# Binder Design Against a SpoVT-AbrB Domain-Containing Protein

The target is a SpoVT-AbrB domain-containing protein from Bacillota.

Target sequence: MEIRELKISANASGGTAAAGAKTYRITLPSSWVKKMDLDHADAKAEVVFDGTSIIIRPKAAEDILLFQSQALKAGHQVVRYEYFDKETLCSTILCDFTEKILRVINHTDRILKTAFGRQERPTWDDFIEFLEERCVPKSRENINILLKEMGLTEYDPIQIVEKTQGRMAEDAQWLKITRL

Starting minibinder sequence: MKERLIDEKEFKKDGNKYKYRAEIIERGDSIYLKIDLFRRDEETDRLILEQRQRFLGVSEEEAHEIIEEIKEHL

This is the structural model for those sequences.
Amino acid sequence: MEIRELKISANASGGTAAAGAKTYRITLPSSWVKKMDLDHADAKAEVVFDGTSIIIRPKAAEDILLFQSQALKAGHQVVRYEYFDKETLCSTILCDFTEKILRVINHTDRILKTAFGRQERPTWDDFIEFLEERCVPKSRENINILLKEMGLTEYDPIQIVEKTQGRMAEDAQWLKITRL
Amino acid sequence: MKERLIDEKEFKKDGNKYKYRAEIIERGDSIYLKIDLFRRDEETDRLILEQRQRFLGVSEEEAHEIIEEIKEHL
């Protein structure tokens, strides 16, 4: 957690402002803006006032909803992967299997628990590699027996994860898969 | 693509011998952290990969923080 004391400045709006009209400004630390992925031309932030506090957060959730709506409207095969640590949702991955593109939103600052770390726009290859990381390794000596027990004839991370939910003995993480 | 070994450690758990290995991998202008967990097969004396994790787009400072957190739970 990082804490900063920042000044709020008051300025007259647009040079000659209406009598008594002021604008207020606060300069956000540039490193925070970059970490929030707001340091680019198309960045948008949601600013929420709850009566006591102002909260600034990225509008990534709206981007993923628009992505989903457009893909479904086009008739594409859309699947949502929700990556959990026990009962805590860590990442949401929305996949368009027709175009082989995806969007991700992280719900935690713990990089260790996220699907793609800090990668902003994972590629389809990054997604397949992530699924493979949630599978028994292909090099496992008894891999063909394990595949048969799952009803599979080949090593396919997508199909394996559908059978296992990506559960492994080494952690408490897993995937909830929803075909949309 | 350049790989740099950051840490590795052999340990025993539940009667098995394991080796963990942490590497930083350069990928264009960024890095990622790769963590491998191996089990030693007593019959062949080979290291068998049990789990691999990658953490994309992290800084070196973040990679070391992740390594320390992982080591607390080995």
């Amino acid at each position: 957690m990082e804490i900063r004391e920042l000044k709020i400045s008051a300025n007259a709006s647009g040079g000659t402002a209406a009598a008594g009209a002021k604008t207020y400004r606060i300069t956000l630390p540039s490193s925070w803006v970059k970490k929030m992925d707001l340091d680019h031309a198309d960045a948008k932030a949601e600013v929420v006032f709850d009566g006591t506090s102002i909260i600034i957060r990225p509008k990534a959730a709206e981007d993923i909803l628009l992505f989903q709506s457009q893909a479904l409207k086009a008739g594409h095969q859309v699947v949502r992967y929700e990556y959990f640590d026990k009962e805590t949702l860590c990442s949401t991955i929305l996949c368009d299997f027709t175009e082989k593109i995806l969007r991700v939103i992280n719900h935690t600052d713990r990089i260790l628990k996220t699907a793609f770390g800090r990668q902003e726009r994972p590629t389809w290859d990054d997604f397949i590699e992530f699924l493979e990381e949630r599978c028994v390794p292909k090099s496992r000596e008894n891999i063909n027996i394990l595949l048969k027990e799952m009803g599979l004839t080949e090593y396919d991370p997508i199909q394996i994860v559908e059978k296992t939910q990506g559960r492994m003995a080494e952690d408490a993480q897993w995937l909830k898969i929803t075909r949309l | 693509m350049k790989e740099r070994l950051i840490d590795e450690k052999e340990f025993k758990k539940d009667g098995n011998k394991y080796k963990y290995r942490a590497e930083i991998i350069e990928r264009g202008d960024s890095i990622y952290l790769k963590i491998d967990l191996f089990r030693r097969d007593e019959e062949t004396d080979r290291l068998i990969l049990e789990q691999r994790q990658r953490f994309l787009g992290v800084s070196e400072e973040e990679a070391h923080e992740i390594i320390e957190e992982i080591k607390e739970h080995l």

All structures here are computed, so every effect on binding is a prediction rather than a measurement.

## Strand 4 and the adjoining loop

The first variant, Gly57Asn, is predicted to be a large loss for binding. In the starting design, which serves as the reference, the binder's Gly57 lies in the loop after strand 4 and only grazes target Arg118. With asparagine there, no reliable bound arrangement emerges. So faint an original contact does not explain so large an effect, and the reference is unchanged.

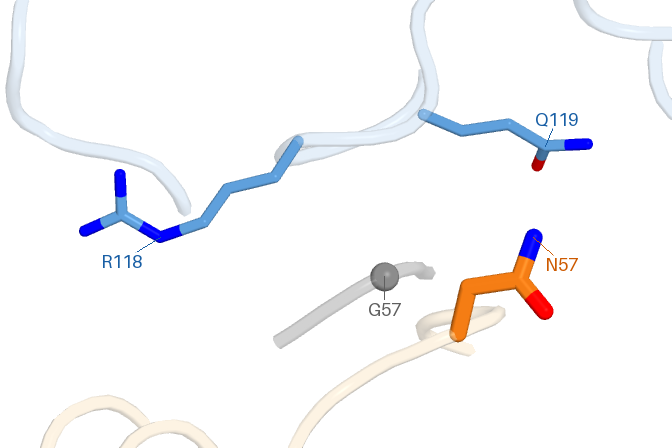
Gly57Asn near target Arg118 and Gln119, with the old residue in gray, the new one in orange and the target's residues in blue. Here and below, any dashes link polar atoms that lie close in one sampled model; the text follows the consensus of the predictions, so the two can differ.

Gln53Lys is expected to improve binding. On strand 4 of the binder, Gln53 makes only glancing contact with target Glu133, whereas lysine forms a salt bridge with target Asp171. A long, flexible side chain with a positive tip appears well suited to this acidic part of the surface. The substitution is kept, and the variant becomes the reference.

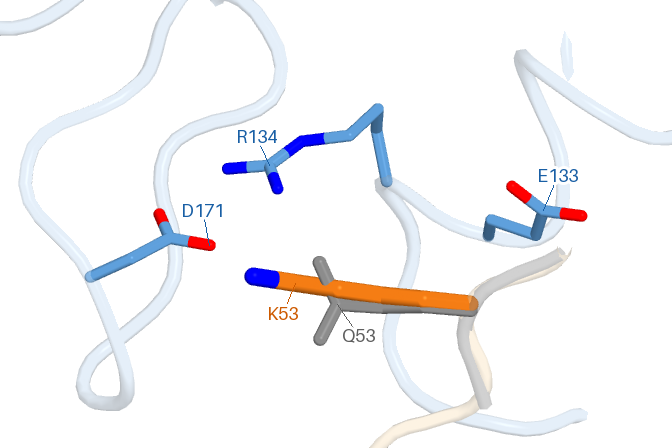
Gln53Lys with target Glu133, Arg134 and Asp171.

For Arg27Gln + Arg54Met, predicted affinity falls sharply relative to the reference. The binder's Arg27, on strand 2, gives up its salt bridge with target Asp126. On strand 4, Met54 preserves the backbone hydrogen bond to target Glu133 and still rests against that residue, but cannot pair with its charge as arginine does. Removing positive charge opposite an acidic surface is a plausible cause, although this variant cannot divide the cost between the two positions. Both arginines stay.

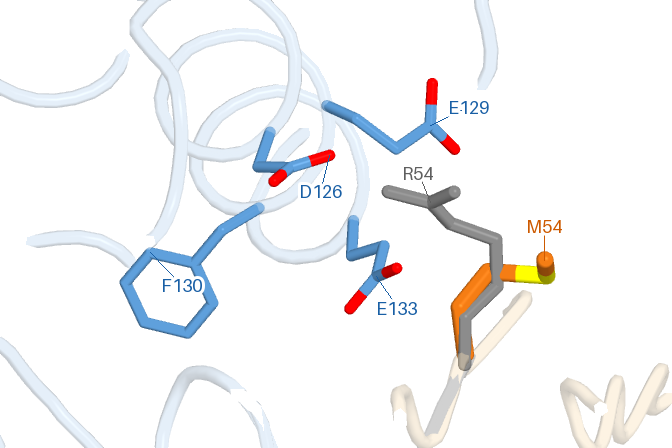
Arg54Met with target Asp126, Glu129, Phe130 and Glu133.

Gly57Asn, now modelled in the reference that carries Lys53, looks like a severe downgrade. The light touch of glycine on target Arg118 again gives way to a complex with no dependable placement. The added salt bridge at binder position 53 evidently does not offset this substitution, and it is set aside.

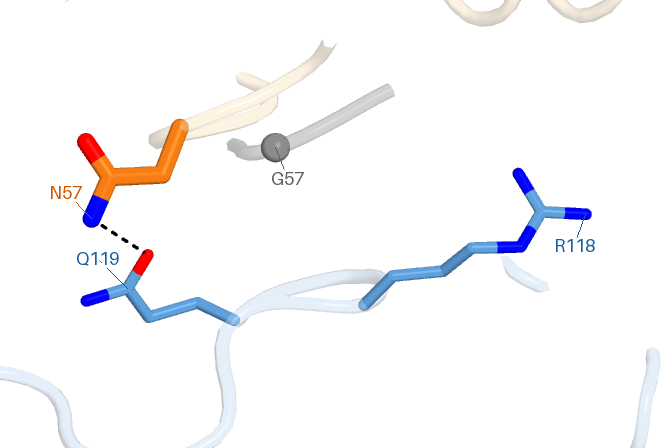
Gly57Asn in the Lys53 background, beside target Arg118 and Gln119.

## Helix 1 and nearby positions

Lys53Val + Ile66Val gives a large loss in computed affinity. In the reference, the binder's Lys53 pairs with target Asp171, and Ile66 in helix 1 leans on target Ile111. Valine has no charge to offer at the first site and is one carbon smaller at the second. The variant has no convincing bound structure, so neither effect can be examined separately, and the reference stands.

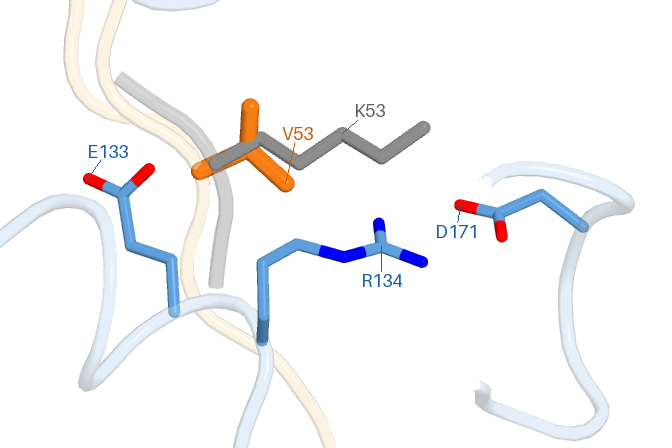
Lys53Val with target Glu133, Arg134 and Asp171.

Glu62Trp amounts to a heavy predicted loss for binding. The binder's Glu62, in helix 1, does two jobs: it lies against target Ile111 and Arg118, and it forms a salt bridge with that arginine. Tryptophan removes the negative charge and introduces a bulky, rigid ring system. Either change could explain why the model no longer settles on a bound position. Glutamate is retained.

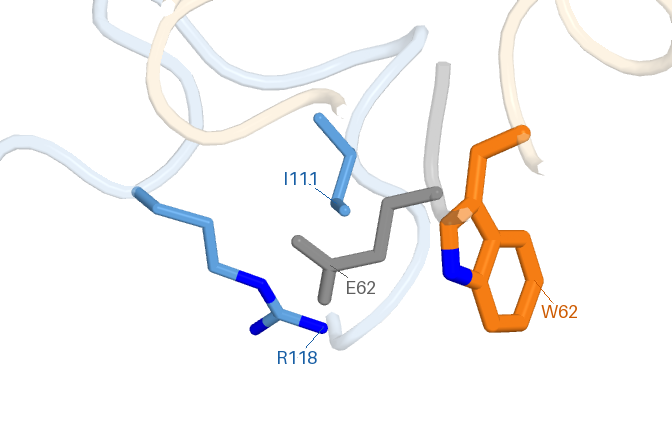
Glu62Trp overlaid on the reference pose, with target Ile111 and Arg118.

Gln51Met + Lys53Glu is expected to weaken binding greatly. On strand 4 of the reference, Gln51 sits against target Met168 and Glu170 and hydrogen-bonds to Asp171, the same residue that Lys53 engages. Methionine cannot supply that hydrogen bond, and glutamate would bring a negative charge toward the aspartate. No reliable complex is obtained, plausibly because both polar links to target Asp171 are removed together. Neither substitution is kept.

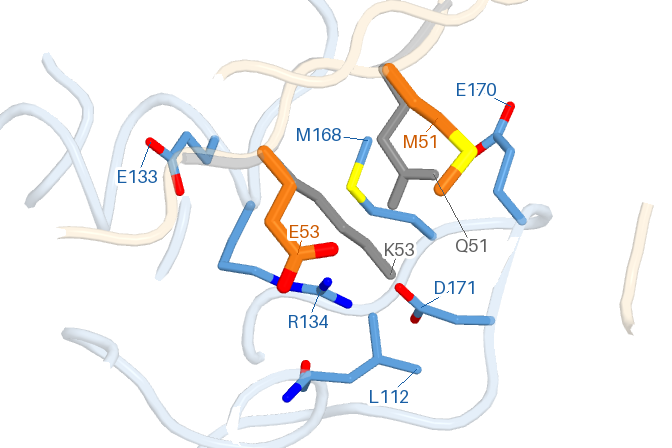
Gln51Met + Lys53Glu overlaid on the reference pose, with target Leu112, Glu133, Arg134, Met168, Glu170 and Asp171.

With Phe55Leu + Glu69Lys, predicted affinity stays about level. The binder's Phe55, on strand 4, covers target Ile111 and Leu112, while the smaller leucine reaches only Leu112. In helix 1, Glu69 pairs with target Arg110 and touches Leu112, but lysine finds no lasting partner. Meanwhile, the binder's Lys53 gains a hydrogen bond to the backbone of target Thr114. This may compensate, or the lost contacts may contribute little. With no clear advantage, the variant does not replace the reference.

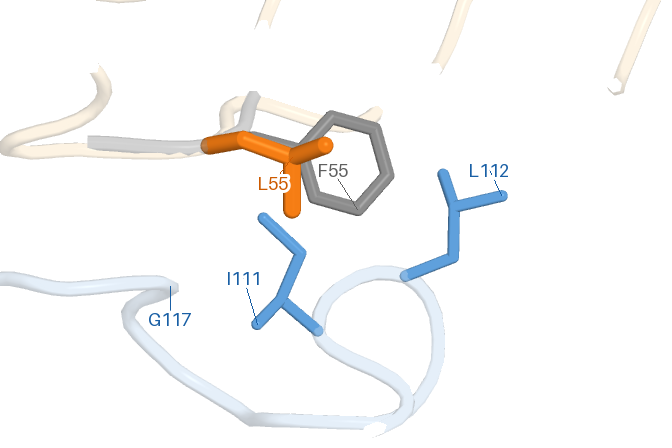
Phe55Leu with target Ile111, Leu112 and Gly117.

In the model, Gly57Asp makes little difference to binding. Where the binder's glycine just brushes target Arg118, aspartate lies against Arg118 and Gln119 and hydrogen-bonds to the latter. The loop can therefore accommodate a side chain, and lack of room is not a sufficient explanation for the asparagine result. A negative charge may be easier to place near the target's arginine, but the contacts do not settle the matter. Gly57 remains in the reference.

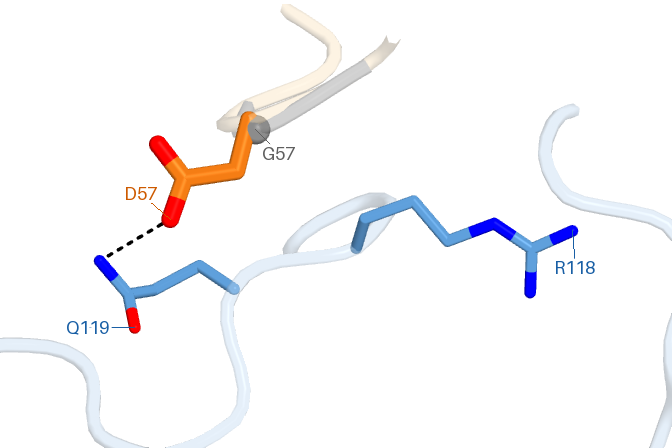
Gly57Asp with target Arg118 and Gln119.

## Along strand 4 and its margins

Leu56Asp brings a large drop in computed affinity. The binder's Leu56, at the end of strand 4, nestles against target Phe116, Gln119 and Asp126, while its backbone hydrogen-bonds to that of Arg118. Aspartate loses this bond and only skims Phe116, Arg118 and Gln119. A short, charged group is probably a poor substitute beside an aromatic ring and another aspartate.

The effects also spread. Binder Leu37 gains contact with target Glu170 and binder Ile66 with target Leu112, while binder Arg54 no longer rests against target Glu133. Leucine stays at position 56.

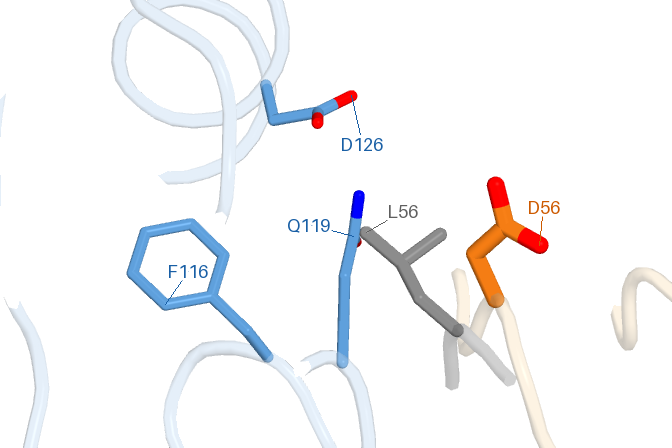
Leu56Asp with target Phe116, Gln119 and Asp126.

Ile48Ala + Glu69Leu is a predicted loss for binding. On strand 4, the binder's Ile48 has a marginal contact with target Arg140 that alanine does not maintain. Leu69 still touches target Leu112 but lacks the salt bridge to Arg110, and binder Glu62 slips away from target Ile111. The same salt bridge disappears in Phe55Leu + Glu69Lys without a net penalty, so its loss is not an obvious explanation by itself. The reference is unchanged.

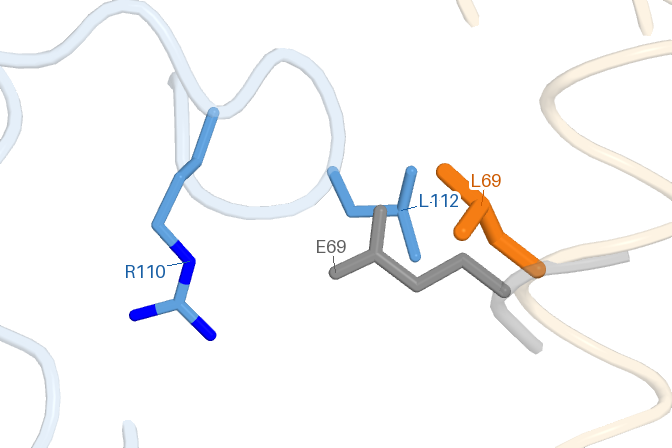
Glu69Leu with target Arg110 and Leu112.

Lys53Asn is expected to weaken binding substantially. The shorter, neutral side chain gives up the salt bridge with target Asp171 and makes only slight contact with Glu133, much like the original glutamine. In addition, binder Asp41, on strand 3, now lies near the like-charged target Glu141. As a single substitution, this supports the inference that position 53 needs reach and positive charge more than polarity alone. Lysine is retained.

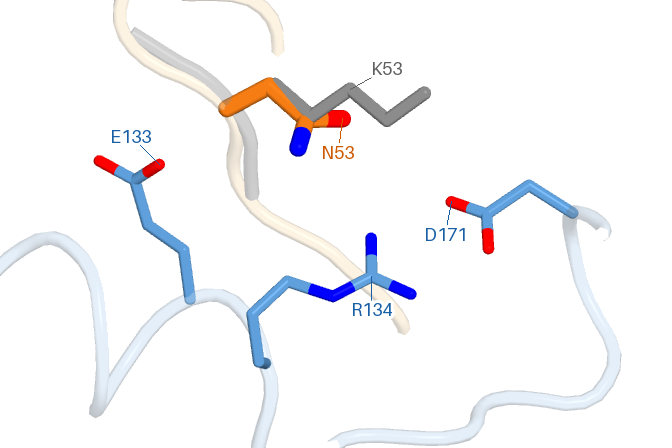
Lys53Asn with target Glu133, Arg134 and Asp171.

For Glu50Leu + Leu56Ser, predicted affinity falls. The binder's Glu50, on strand 4, has mixed surroundings: it forms a salt bridge with target Arg140 but sits near the negative Glu170. Leucine removes both interactions and lies against Glu170. Binder Leu37 also meets that glutamate, and binder Leu49 gains a backbone hydrogen bond to target Arg140.

Ser56, however, loses the backbone bond to target Arg118 and retains only faint contacts with Phe116, Arg118 and Gln119. The resemblance to Leu56Asp makes position 56 the likelier source of the loss, though the pair does not isolate it. The variant is not carried forward.

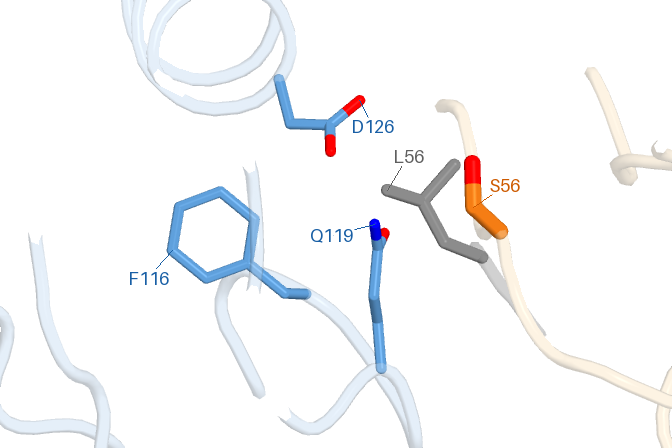
Leu56Ser with target Phe116, Gln119 and Asp126.

Leu56Met looks like a major downgrade in the modelled complex. Methionine keeps the backbone hydrogen bond to target Arg118 and the contact with Asp126, but no longer fits closely against Phe116 or Gln119. Binder Glu62 also loses its contact with target Ile111. Hydrophobicity alone thus seems insufficient, and the branched shape of leucine probably matters. The reference keeps Leu56.

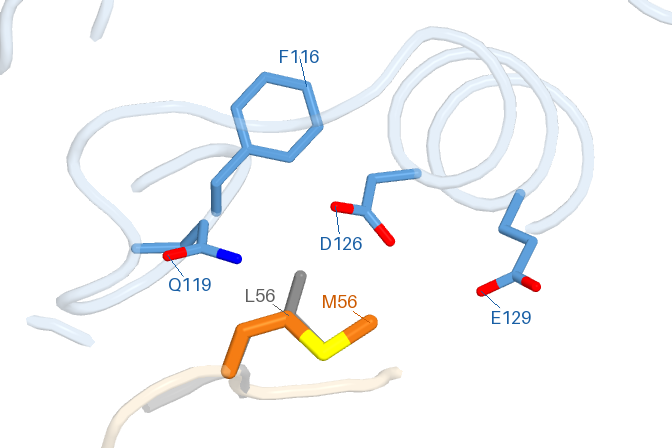
Leu56Met with target Phe116, Gln119, Asp126 and Glu129.

Ile48Val + Leu56Arg produces a large loss in computed affinity. The binder's Val48 lacks isoleucine's slight contact with target Arg140. Arg56 keeps the backbone bond to target Arg118, lies against Gln119 and Asp126, and adds salt bridges with Asp126, Glu129 and Glu133. Yet it loses target Phe116, and binder Glu62 again parts from target Ile111.

Val48 may contribute, but every replacement for Leu56 gives up close contact with target Phe116. Exposed salt bridges compete with water and may be unable to repay that loss. Neither substitution is adopted.

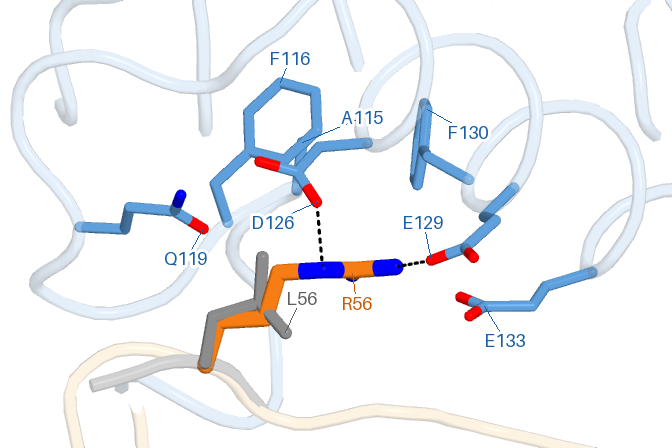
Leu56Arg with target Ala115, Phe116, Gln119, Asp126, Glu129, Phe130 and Glu133.

## Strand 2, strand 4 and helix 1

Arg27Asn is essentially neutral for predicted binding. The salt bridge from the binder's strand 2 to target Asp126 disappears, and asparagine makes no persistent contact in its place. That bridge therefore seems dispensable. By inference, the penalty of Arg27Gln + Arg54Met more probably arises at position 54, although Arg54Met is not tested alone. The reference continues with Arg27.

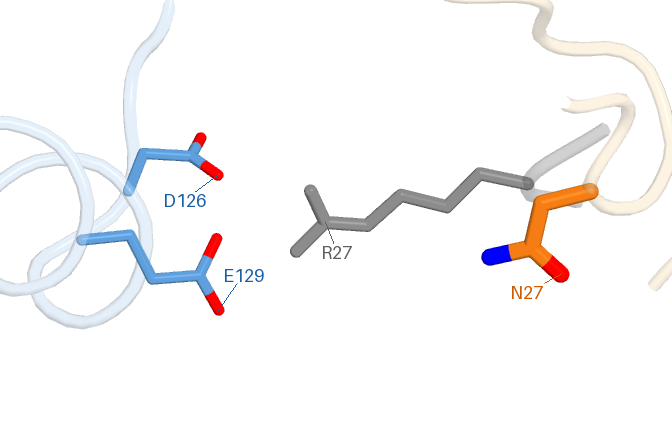
Arg27Asn with target Asp126 and Glu129.

Gln51Phe + Lys53Tyr is expected to weaken binding markedly. The binder's Phe51 keeps contact with target Glu170 but loses both Met168 and the hydrogen bond to Asp171. Tyr53 reaches target Asp171 with a neutral hydrogen bond in place of the salt bridge. Next door, binder Arg54 loses its backbone hydrogen bond to target Glu133. Together, the two rings appear to suit this acidic region less well than the flexible polar side chains, which are retained.

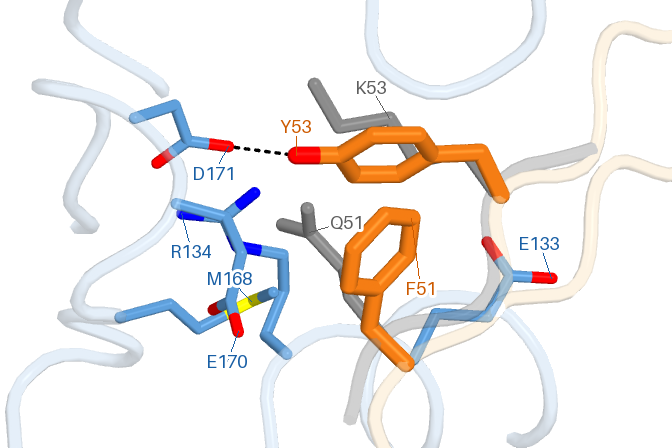
Gln51Phe + Lys53Tyr with target Glu133, Arg134, Met168, Glu170 and Asp171.

With Glu50Leu + Ile66Leu, predicted affinity rises. The binder's Leu50 again trades the salt bridge with target Arg140 for contact with Glu170, removing the neighbouring like charges. Binder Ile48 now rests against target Arg140, and binder Leu49 gains its backbone hydrogen bond to that residue. In helix 1, Leu66 reaches both target Ile111 and Leu112, where isoleucine meets only Ile111.

Relief of repulsion and broader hydrophobic contact are both reasonable explanations, but neither substitution is tested alone. Both are kept, and this variant becomes the reference.

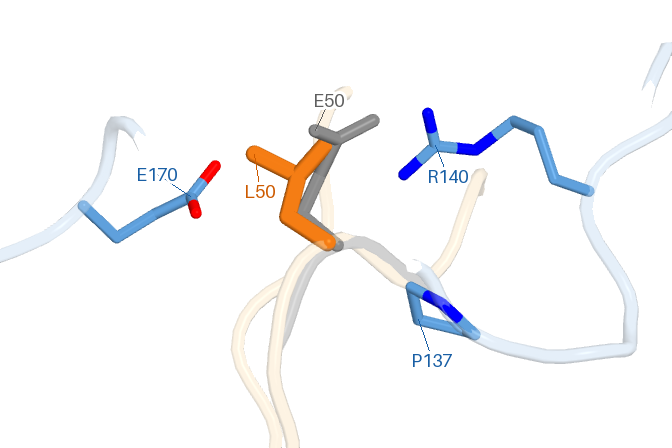
Glu50Leu with target Pro137, Arg140 and Glu170.

## What the target wants from a binder

The best design overall carries Glu50Leu + Gln53Lys + Ile66Leu. It is predicted to bind far better than the starting design, and its interface is modelled with confidence.

Final minibinder sequence: MKERLIDEKEFKKDGNKYKYRAEIIERGDSIYLKIDLFRRDEETDRLILLQRKRFLGVSEEEAHELIEEIKEHL

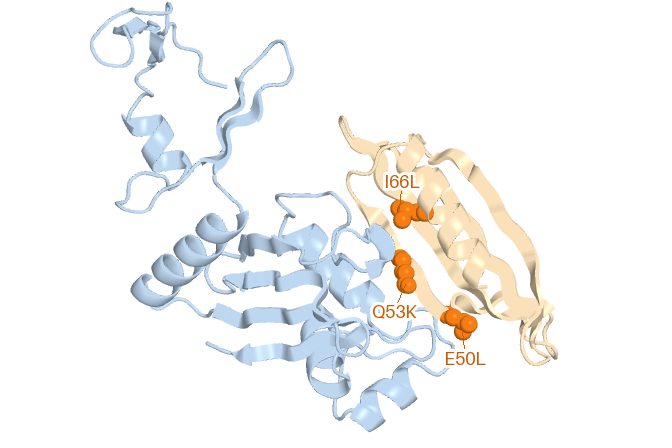
The final complex, with the target in pale blue, the binder in pale orange and the side chains that differ from the start as orange spheres.

The predictions favor an interface carried mainly by the binder's strand 4. The clearest preferences are for leucine at position 56, fitted against target Phe116 with its backbone bonded to Arg118, and for lysine at position 53, paired with target Asp171. Variants with paired substitutions also support keeping Gln51 as a hydrogen-bond partner for target Asp171 and Arg54 as a positive partner for target Glu133.

In helix 1, the models favor an acidic Glu62 opposite target Arg118. The best design covers target Ile111 and Leu112 with the hydrophobic Phe55, Leu66 and Ile70, and places an uncharged Leu50 beside target Glu170, although the benefit of the two new leucines is seen only jointly. The salt bridges from binder Arg27 and, less certainly, Glu69 appear negotiable.

The predictions argue against short or uncharged residues at binder position 53, aromatic rings together at 51 and 53, tryptophan at 62 and asparagine at 57, where glycine or aspartate is tolerated. They also discourage giving up the close fit of Leu56, even for another hydrophobic side chain or for additional salt bridges.